# A minibinder against a gammaproteobacterial HD domain-containing protein

The starting design is a 66-residue minibinder that lays its second helix across a largely hydrophobic face of an HD domain-containing protein from Gammaproteobacteria. Every structure and binding effect described here is computed, not measured.

Target: MEIVTSFKLVDEILEQFRDVISKDFDGYRNHITRMLNYCHFLLPNISEQDSKKIQIAAVFHDIALWTHDRVDYLVPSYQDCHQWLEKQGLDDWKEEIQIIIDMHHLITEYKGPYNELAEVFRKADLVDFSLGFIKNGVDKSFIKEVKRAIPNANFHKTLIRFTFIQLGRNPLNPLPMMRIKNIYKN

Starting binder: GKEMKKAIVRTIFLILLGYATWRYKNLPEFSRQMFLFFTILLIVFVVVETVDDVDDFDPDDPDALQ

Modelled complex:
């Protein structure tokens, strides 16, 4: 499988947020690009529409860390995505992309609505989040190639920095994104 | 210095992992998600702070954290 080092749609949307993401832009952009390679590994026959859905979801899934300066970022990330989808006339995709974004932080399997794309996305994001310790069905040789082709650019240092910021703000609730209501369970 | 920092970080990680593993059995599902997420984040923290180049890090190499 060939590695994609640039997804045009991702780069076009992310450019609109370059100033807000600021110094973290390359790290976040590269994280998105690595995880999308893992998505396409897990779904090699993905439709063009579904590929666009996961690309849009990838851009917005963590973006509220910068647009709203919040570690409990799932609701604001969906709101930024919702606004973008409305402007594109893609309102029919809101529910599926919301679920993909809402469920991406789960460590264990999601079994609710839209689980095919939501699970592929969640699995791929976890592969990158874990630095490849978790493989979720992606070949370890492919993970090595992706990591070599698409550098970290301090993304994982950025994640650690935001965790310490949240710990300083709320020592008893350092991971508030894990408290999302389970309205999408079966 | 640097070798002592690596040893200290590894030791702290092992103590935290042992405590977290003991607590995991008694946690509701939400807290299990939080425990697993925090454990992965601690592992990532150890790698980021102890490895010279994260881009060359191979989690399948038993000597990767040397």
């Amino acid at each position: 499988m060939e590695i994609v080092t640039s997804f045009k749609l991702v780069d076009e949307i992310l450019e609109q947020f370059r100033d807000v993401i600021s110094k973290d832009f390359d790290g976040y952009r590269n994280h998105i690009t690595r995880m999308l390679n893992y998505c396409h590994f897990l779904l090699p026959n993905i439709s063009e529409q579904d590929s666009k859905k996961i690309q849009i979801a990838a851009v917005f899934h963590d973006i509220a860390l910068w647009t709203h300066d919040r570690v409990d970022y799932l609701v604001p990330s969906y709101q930024d995505c919702h606004q973008w989808l409305e402007k594109q006339g893609l309102d029919d995709w809101k529910e599926e992309i919301q679920i993909i974004i809402d469920m991406h932080h789960l460590i264990t399997e999601y079994k609710g609505p839209y689980n095919e794309l939501a699970e592929v996305f969640r699995k791929a994001d976890l592969v990158d989040f874990s630095l490849g310790f978790i493989k979720n069905g992606v070949d370890k040789s492919f993970i090595k190639e992706v990591k070599r082709a698409i550098p970290n650019a301090n993304f994982h240092k950025t994640l650690i920095r935001f965790t310490f910021i949240q710990l300083g703000r709320n020592p008893l609730n350092p991971l508030p994104m894990m408290r999302i209501k389970n309205i999408y369970k079966n | 210095g640097k070798e002592m920092k690596k040893a200290i970080v590894r030791t702290i990680f092992l103590i935290l992992l042992g405590y977290a593993t003991w607590r995991y059995k008694n946690l509701p599902e939400f807290s299990r998600q939080m425990f697993l997420f925090f454990t992965i984040l601690l592992i990532v923290f150890v790698v980021v702070e102890t490895v010279d180049d994260v881009d060359d890090f191979d989690p399948d190499d038993p000597d990767a954290l040397q």

Residues numbered above 100 belong to the target, and the rest to the binder. Along helix 2, Gln33 hydrogen-bonds to Thr108 and the Ile107 backbone, Phe37, Ile40 and Leu41 gather around Phe129, and Phe45 meets Ile160 and Phe164. An acidic tail adds salt bridges.

## Helix 2 and its flanking loops

Step 1 puts glycine in place of Leu36 and leucine in place of Ile40, with no real effect on predicted binding. Gly36 nearly loses Ile107, while Leu40 trades Ile107 for Leu126 and keeps its other neighbours. The starting design remains the baseline, the best design so far, on which each step builds.

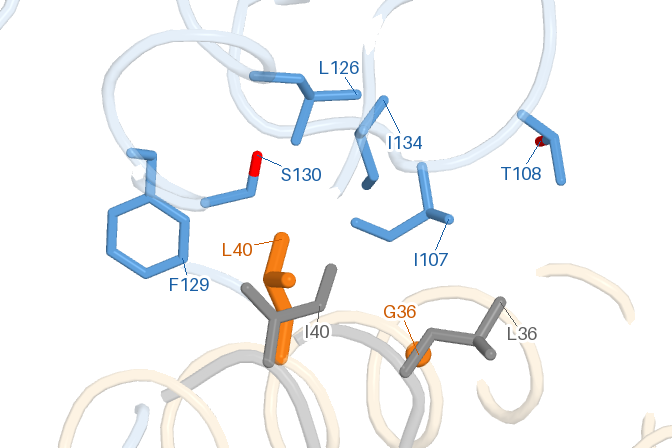
Leu40 and Gly36 near Ile107, Leu126 and Phe129, with old side chains gray, new ones orange and target residues blue. In every panel, a dashed line is a polar contact in that particular model; only those that persist from model to model count as bonds in the text.

Step 2 has tyrosine in place of both Phe13 and Thr21, and lysine in place of Ile43; against the baseline, the prediction is better. Neither tyrosine steadily touches the target, and Lys43 only grazes Phe133, where isoleucine rested. Elsewhere, Leu16 gains Phe164, and Leu41 and Val44 gain Ile160, so the benefit may be indirect. All three mutations carry forward.

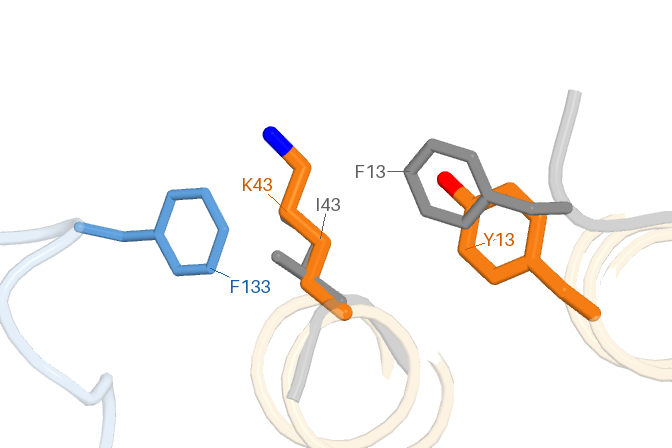
Lysine in place of Ile43 and tyrosine in place of Phe13, with target Phe133.

Step 3, with leucine in place of Phe30, valine in place of Gln33 and glutamine in place of Asp55, is modelled as weaker than the baseline. Leu30 loses Met178 and Arg179, and valine's side chain cannot make the hydrogen bonds of Gln33. Gln55 keeps the old contacts and adds a bond to the Lys147 backbone, making it the least likely cause. None is kept.

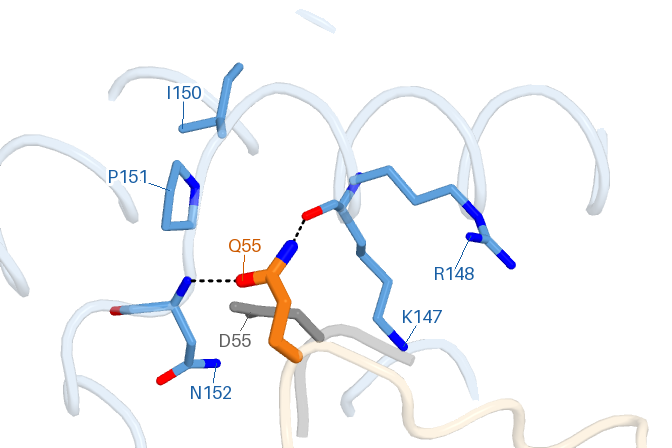
Glutamine in place of Asp55, near Lys147, Pro151 and Asn152.

## Helix 1 and the middle of helix 2

In step 4, tryptophan in place of Leu16 and leucine in place of Ile40 decrease the computed affinity. Position 16 shifts from Phe164 to Leu172 and Pro174, while Tyr19 and Arg23 lose their hydrogen bonds to that loop's backbone. Leu40 loses Ser130 but was tolerated in step 1, so suspicion falls on the bulky tryptophan. The baseline stands.

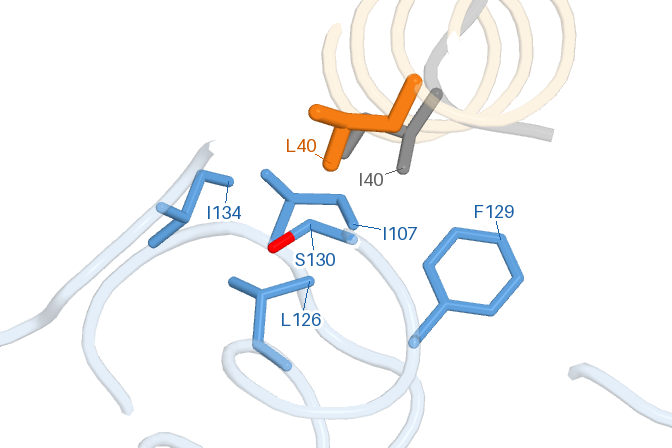
Leucine in place of Ile40, near Phe129, Ser130 and Ile134.

In step 5, lysine in place of Arg23 and histidine in place of Gln33 weaken predicted binding. Lys23 gives up the bond to the Leu172 backbone, and His33 lies against Ile107 and Thr108 without glutamine's hydrogen bonds. Leu16 and Tyr19 also lose contacts, suggesting a wider loosening. Both mutations are dropped.

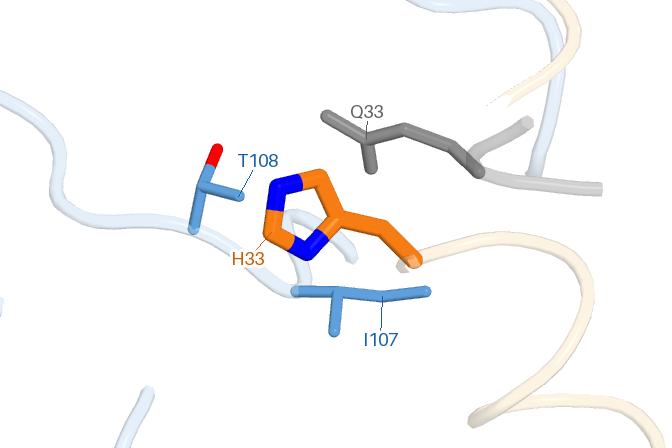
Histidine in place of Gln33 beside Ile107 and Thr108, with the old binder overlaid on the new pose.

Step 6 tries leucine in place of Tyr19 and tyrosine in place of Phe37; the prediction roughly matches the baseline, which stays. Leu19 forfeits the bond to the Pro171 backbone. Tyr37 keeps an aromatic ring against Ile107, Phe129 and Met178, exchanging Leu175 for His105.

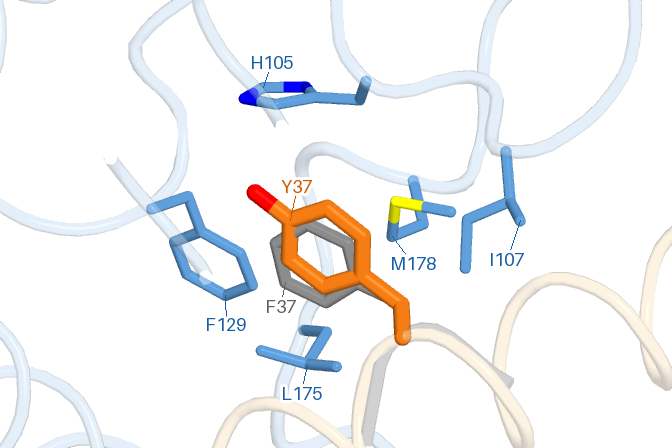
Tyrosine in place of Phe37, among His105, Ile107, Phe129 and Met178.

Step 7, alanine in place of Phe38 and arginine in place of Ile40, gives weaker modelled binding than the baseline. Ala38 no longer reaches Leu175, and Arg40 leaves Phe129 and Ser130, retaining only Ile134. Helix 1 loses contacts too. Removing a ring and bringing charge to a greasy patch could each be costly, and neither mutation is kept.

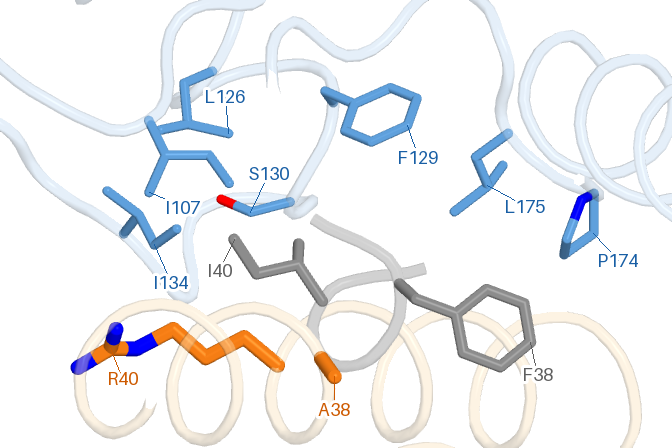
Arg40 and Ala38, with target Phe129, Ile134 and Leu175.

## Around target Leu172, Leu175 and Met178

In step 8, methionine in place of Phe30, lysine in place of Arg32 and glutamine in place of Met34 increase the predicted affinity. Met30 loses Met178 and Arg179, position 32 still has no steady partner, and Gln34 touches Met178 as methionine did. Leu16 gains Leu167, but the contacts do not clearly explain the result. This becomes the baseline.

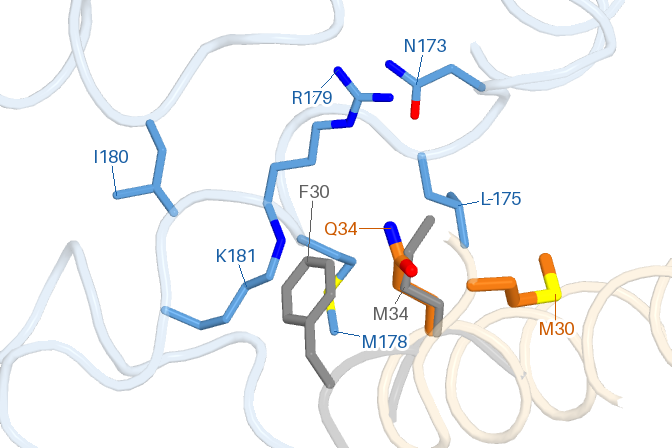
Gln34 and Met30, with target Leu175, Met178 and Arg179.

In step 9, tyrosine in place of Gln34, histidine in place of Phe38 and valine in place of Leu41 leave predicted binding about the same. Tyr34 adds hydrogen bonds to Asn173 and the Leu175 backbone, and His38 holds Leu175. The shorter Val41 loses Ile160 and Thr163, and Gln33 loses its hydrogen bonds. Gains and losses may cancel; the baseline is unchanged.

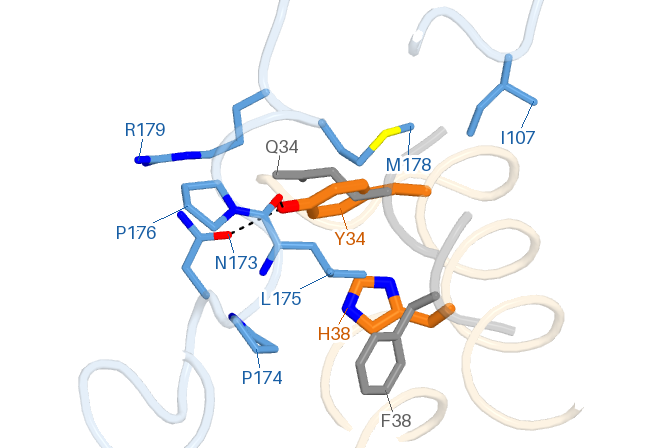
Tyr34 and His38, with target Asn173, Leu175 and Met178.

Step 10 puts leucine in place of Arg23 and phenylalanine in place of Met30; the computed result is better than the baseline. Leu23 surrenders a backbone hydrogen bond but keeps Leu172 and adds Pro174, which the restored Phe30 also meets. Tyr19, Leu27 and Gln34 gain packing along the same loop, which seems to welcome nonpolar cover. Both mutations carry forward.

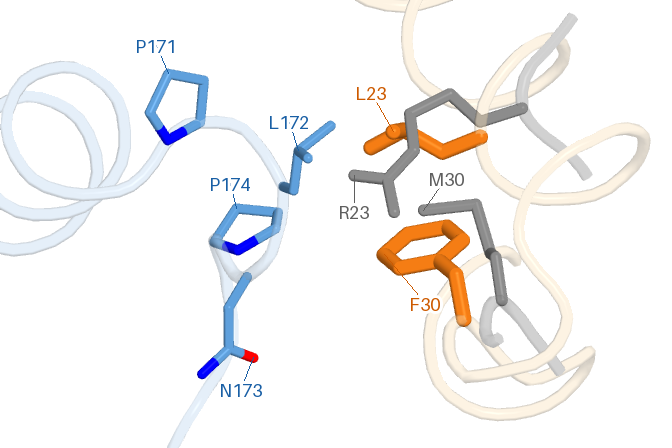
Leu23 and Phe30, with target Leu172 and Pro174.

Step 11, with tyrosine in place of both Leu27 and Phe45 and methionine in place of Leu41, is modelled as about equivalent to the baseline. Each position keeps its partners: Leu172 for Tyr27, Ile160 and Phe164 for Tyr45, and Phe129, Ile160 and Thr163 for Met41. Glu29 gains a salt bridge to Arg179, while Leu23 loses its packing. Nothing is adopted.

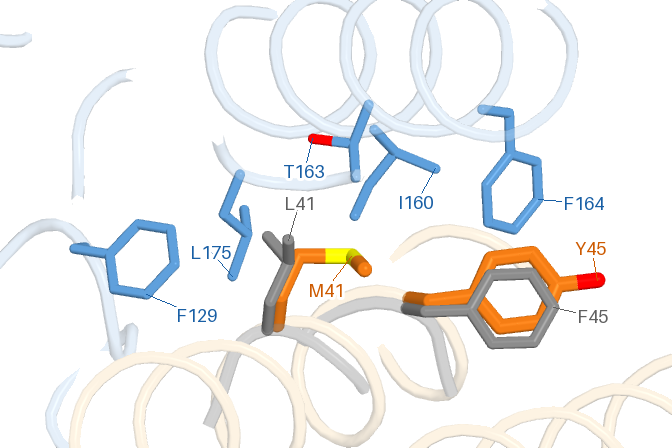
Met41 and Tyr45, with target Phe129, Ile160, Thr163 and Phe164.

In step 12, leucine in place of both Phe30 and Val48 and tyrosine in place of Phe38 lower the expected affinity. Positions 30 and 38 both lose Pro174, whereas Leu48 keeps His156 and Lys157. Uncovering the proline is a plausible cause. The baseline holds.

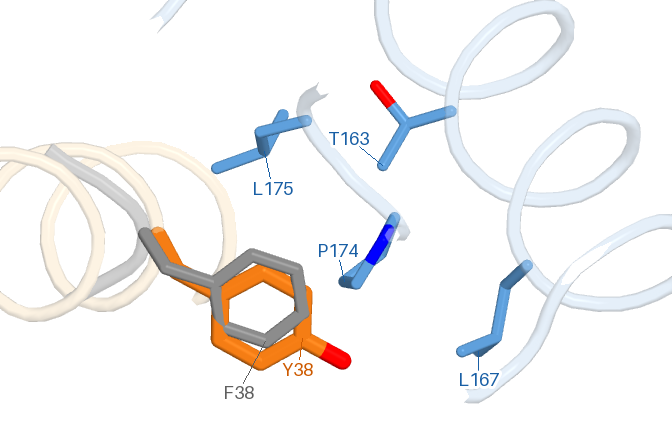
Tyrosine in place of Phe38, near Pro174 and Leu175.

In step 13, phenylalanine in place of Leu23 and leucine in place of Phe37 weaken modelled binding. Phe23 keeps its neighbours and adds Pro171, but Leu37 loses His105, Phe129 and Leu175. Since tyrosine was tolerated in step 6, this pocket probably prefers a ring. Both mutations are discarded.

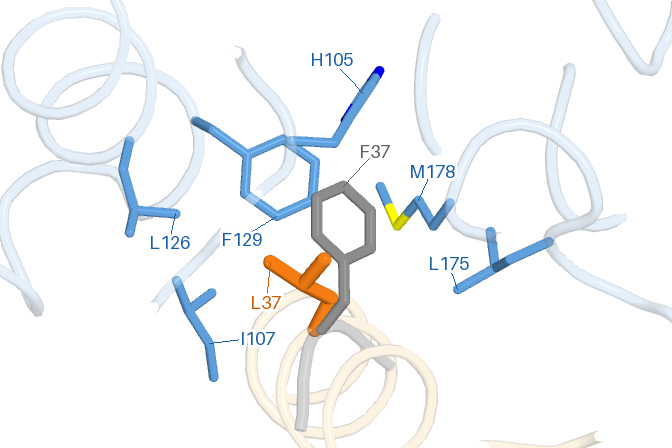
Leucine in place of Phe37, with His105, Ile107, Phe129, Leu175 and Met178.

## The C-terminal part of helix 2 and the tail

Step 14 has tyrosine in place of Phe45, tryptophan in place of Val47 and histidine in place of Val48; the prediction is worse than the baseline, which is retained. Tyr45 keeps its partners, Trp47 stays on Leu131 and Phe133, and His48 trades His156 for Ile160. Farther off, Gln34 and Phe37 lose Leu175, so the larger side chains may shift the helix.

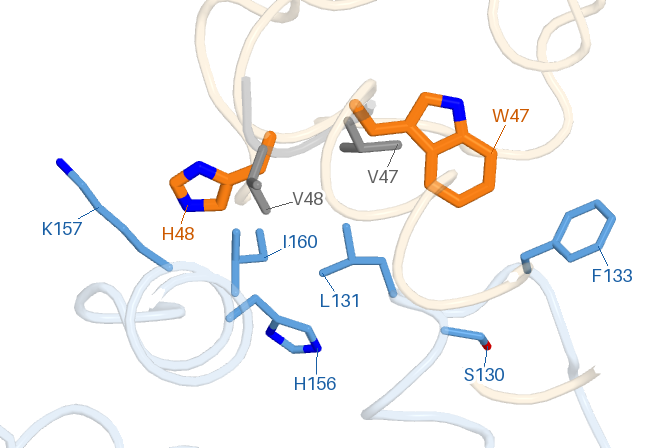
His48 and Trp47, with target Leu131, Phe133, His156 and Ile160.

Step 15, with aspartate in place of Leu27, proline in place of Val54 and valine in place of Phe57, is predicted to bind more weakly than the baseline. Charged Asp27 scarcely reaches nonpolar Leu172, and Pro54 largely withdraws from Leu131 and Asn152. Val57 keeps Phe133 but loses the hydrogen bond from its own backbone to Lys147. Any of these could contribute, and none is kept.

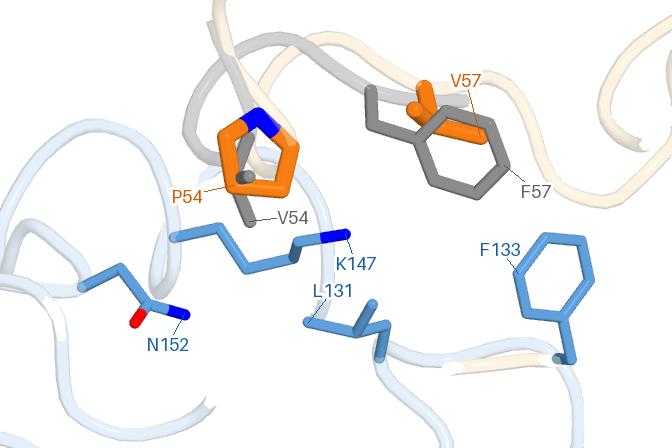
Val57 and Pro54, with target Leu131, Phe133, Lys147 and Asn152.

## The whole interface

The best design comes from step 10 and is predicted to be far better than the start, with a confidently modelled interface. It carries Tyr13, Tyr21, Leu23, Lys32, Gln34 and Lys43.

Final binder: GKEMKKAIVRTIYLILLGYAYWLYKNLPEFSKQQFLFFTILLKVFVVVETVDDVDDFDPDDPDALQ

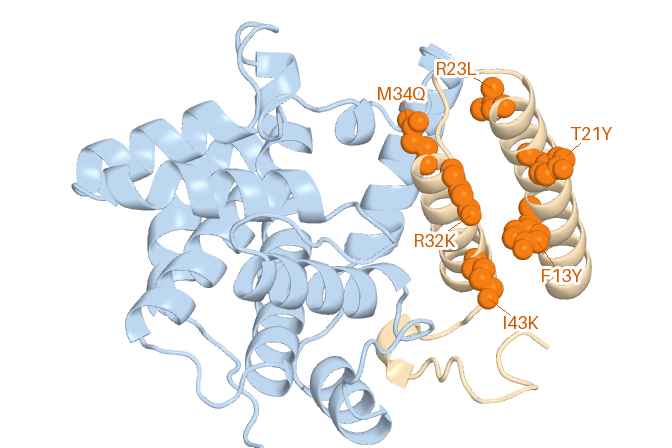
The final complex, with the target pale blue, the binder pale orange and side chains that differ from the start as orange spheres.

Because mutations always came in groups, preferences at single positions are inferences. The predictions favor a hydrophobic helix 2 face over Phe129 and Ile160: an aromatic ring at 37, aliphatic side chains at 40 and 41, phenylalanine or tyrosine at 45, and compact valines at 47 and 48. They also favor covering the target loop from Leu172 to Leu175 with Leu23, Leu27, Phe30 and Phe38. At the edges, they support keeping hydrogen-bonding Gln33 and the tail's Val54 and Phe57.

The weaker predictions argue against charge at 27 or 40, extra bulk at 16, 47 or 48, leucine at 30, proline at 54, and removing the ring at 37 or 38.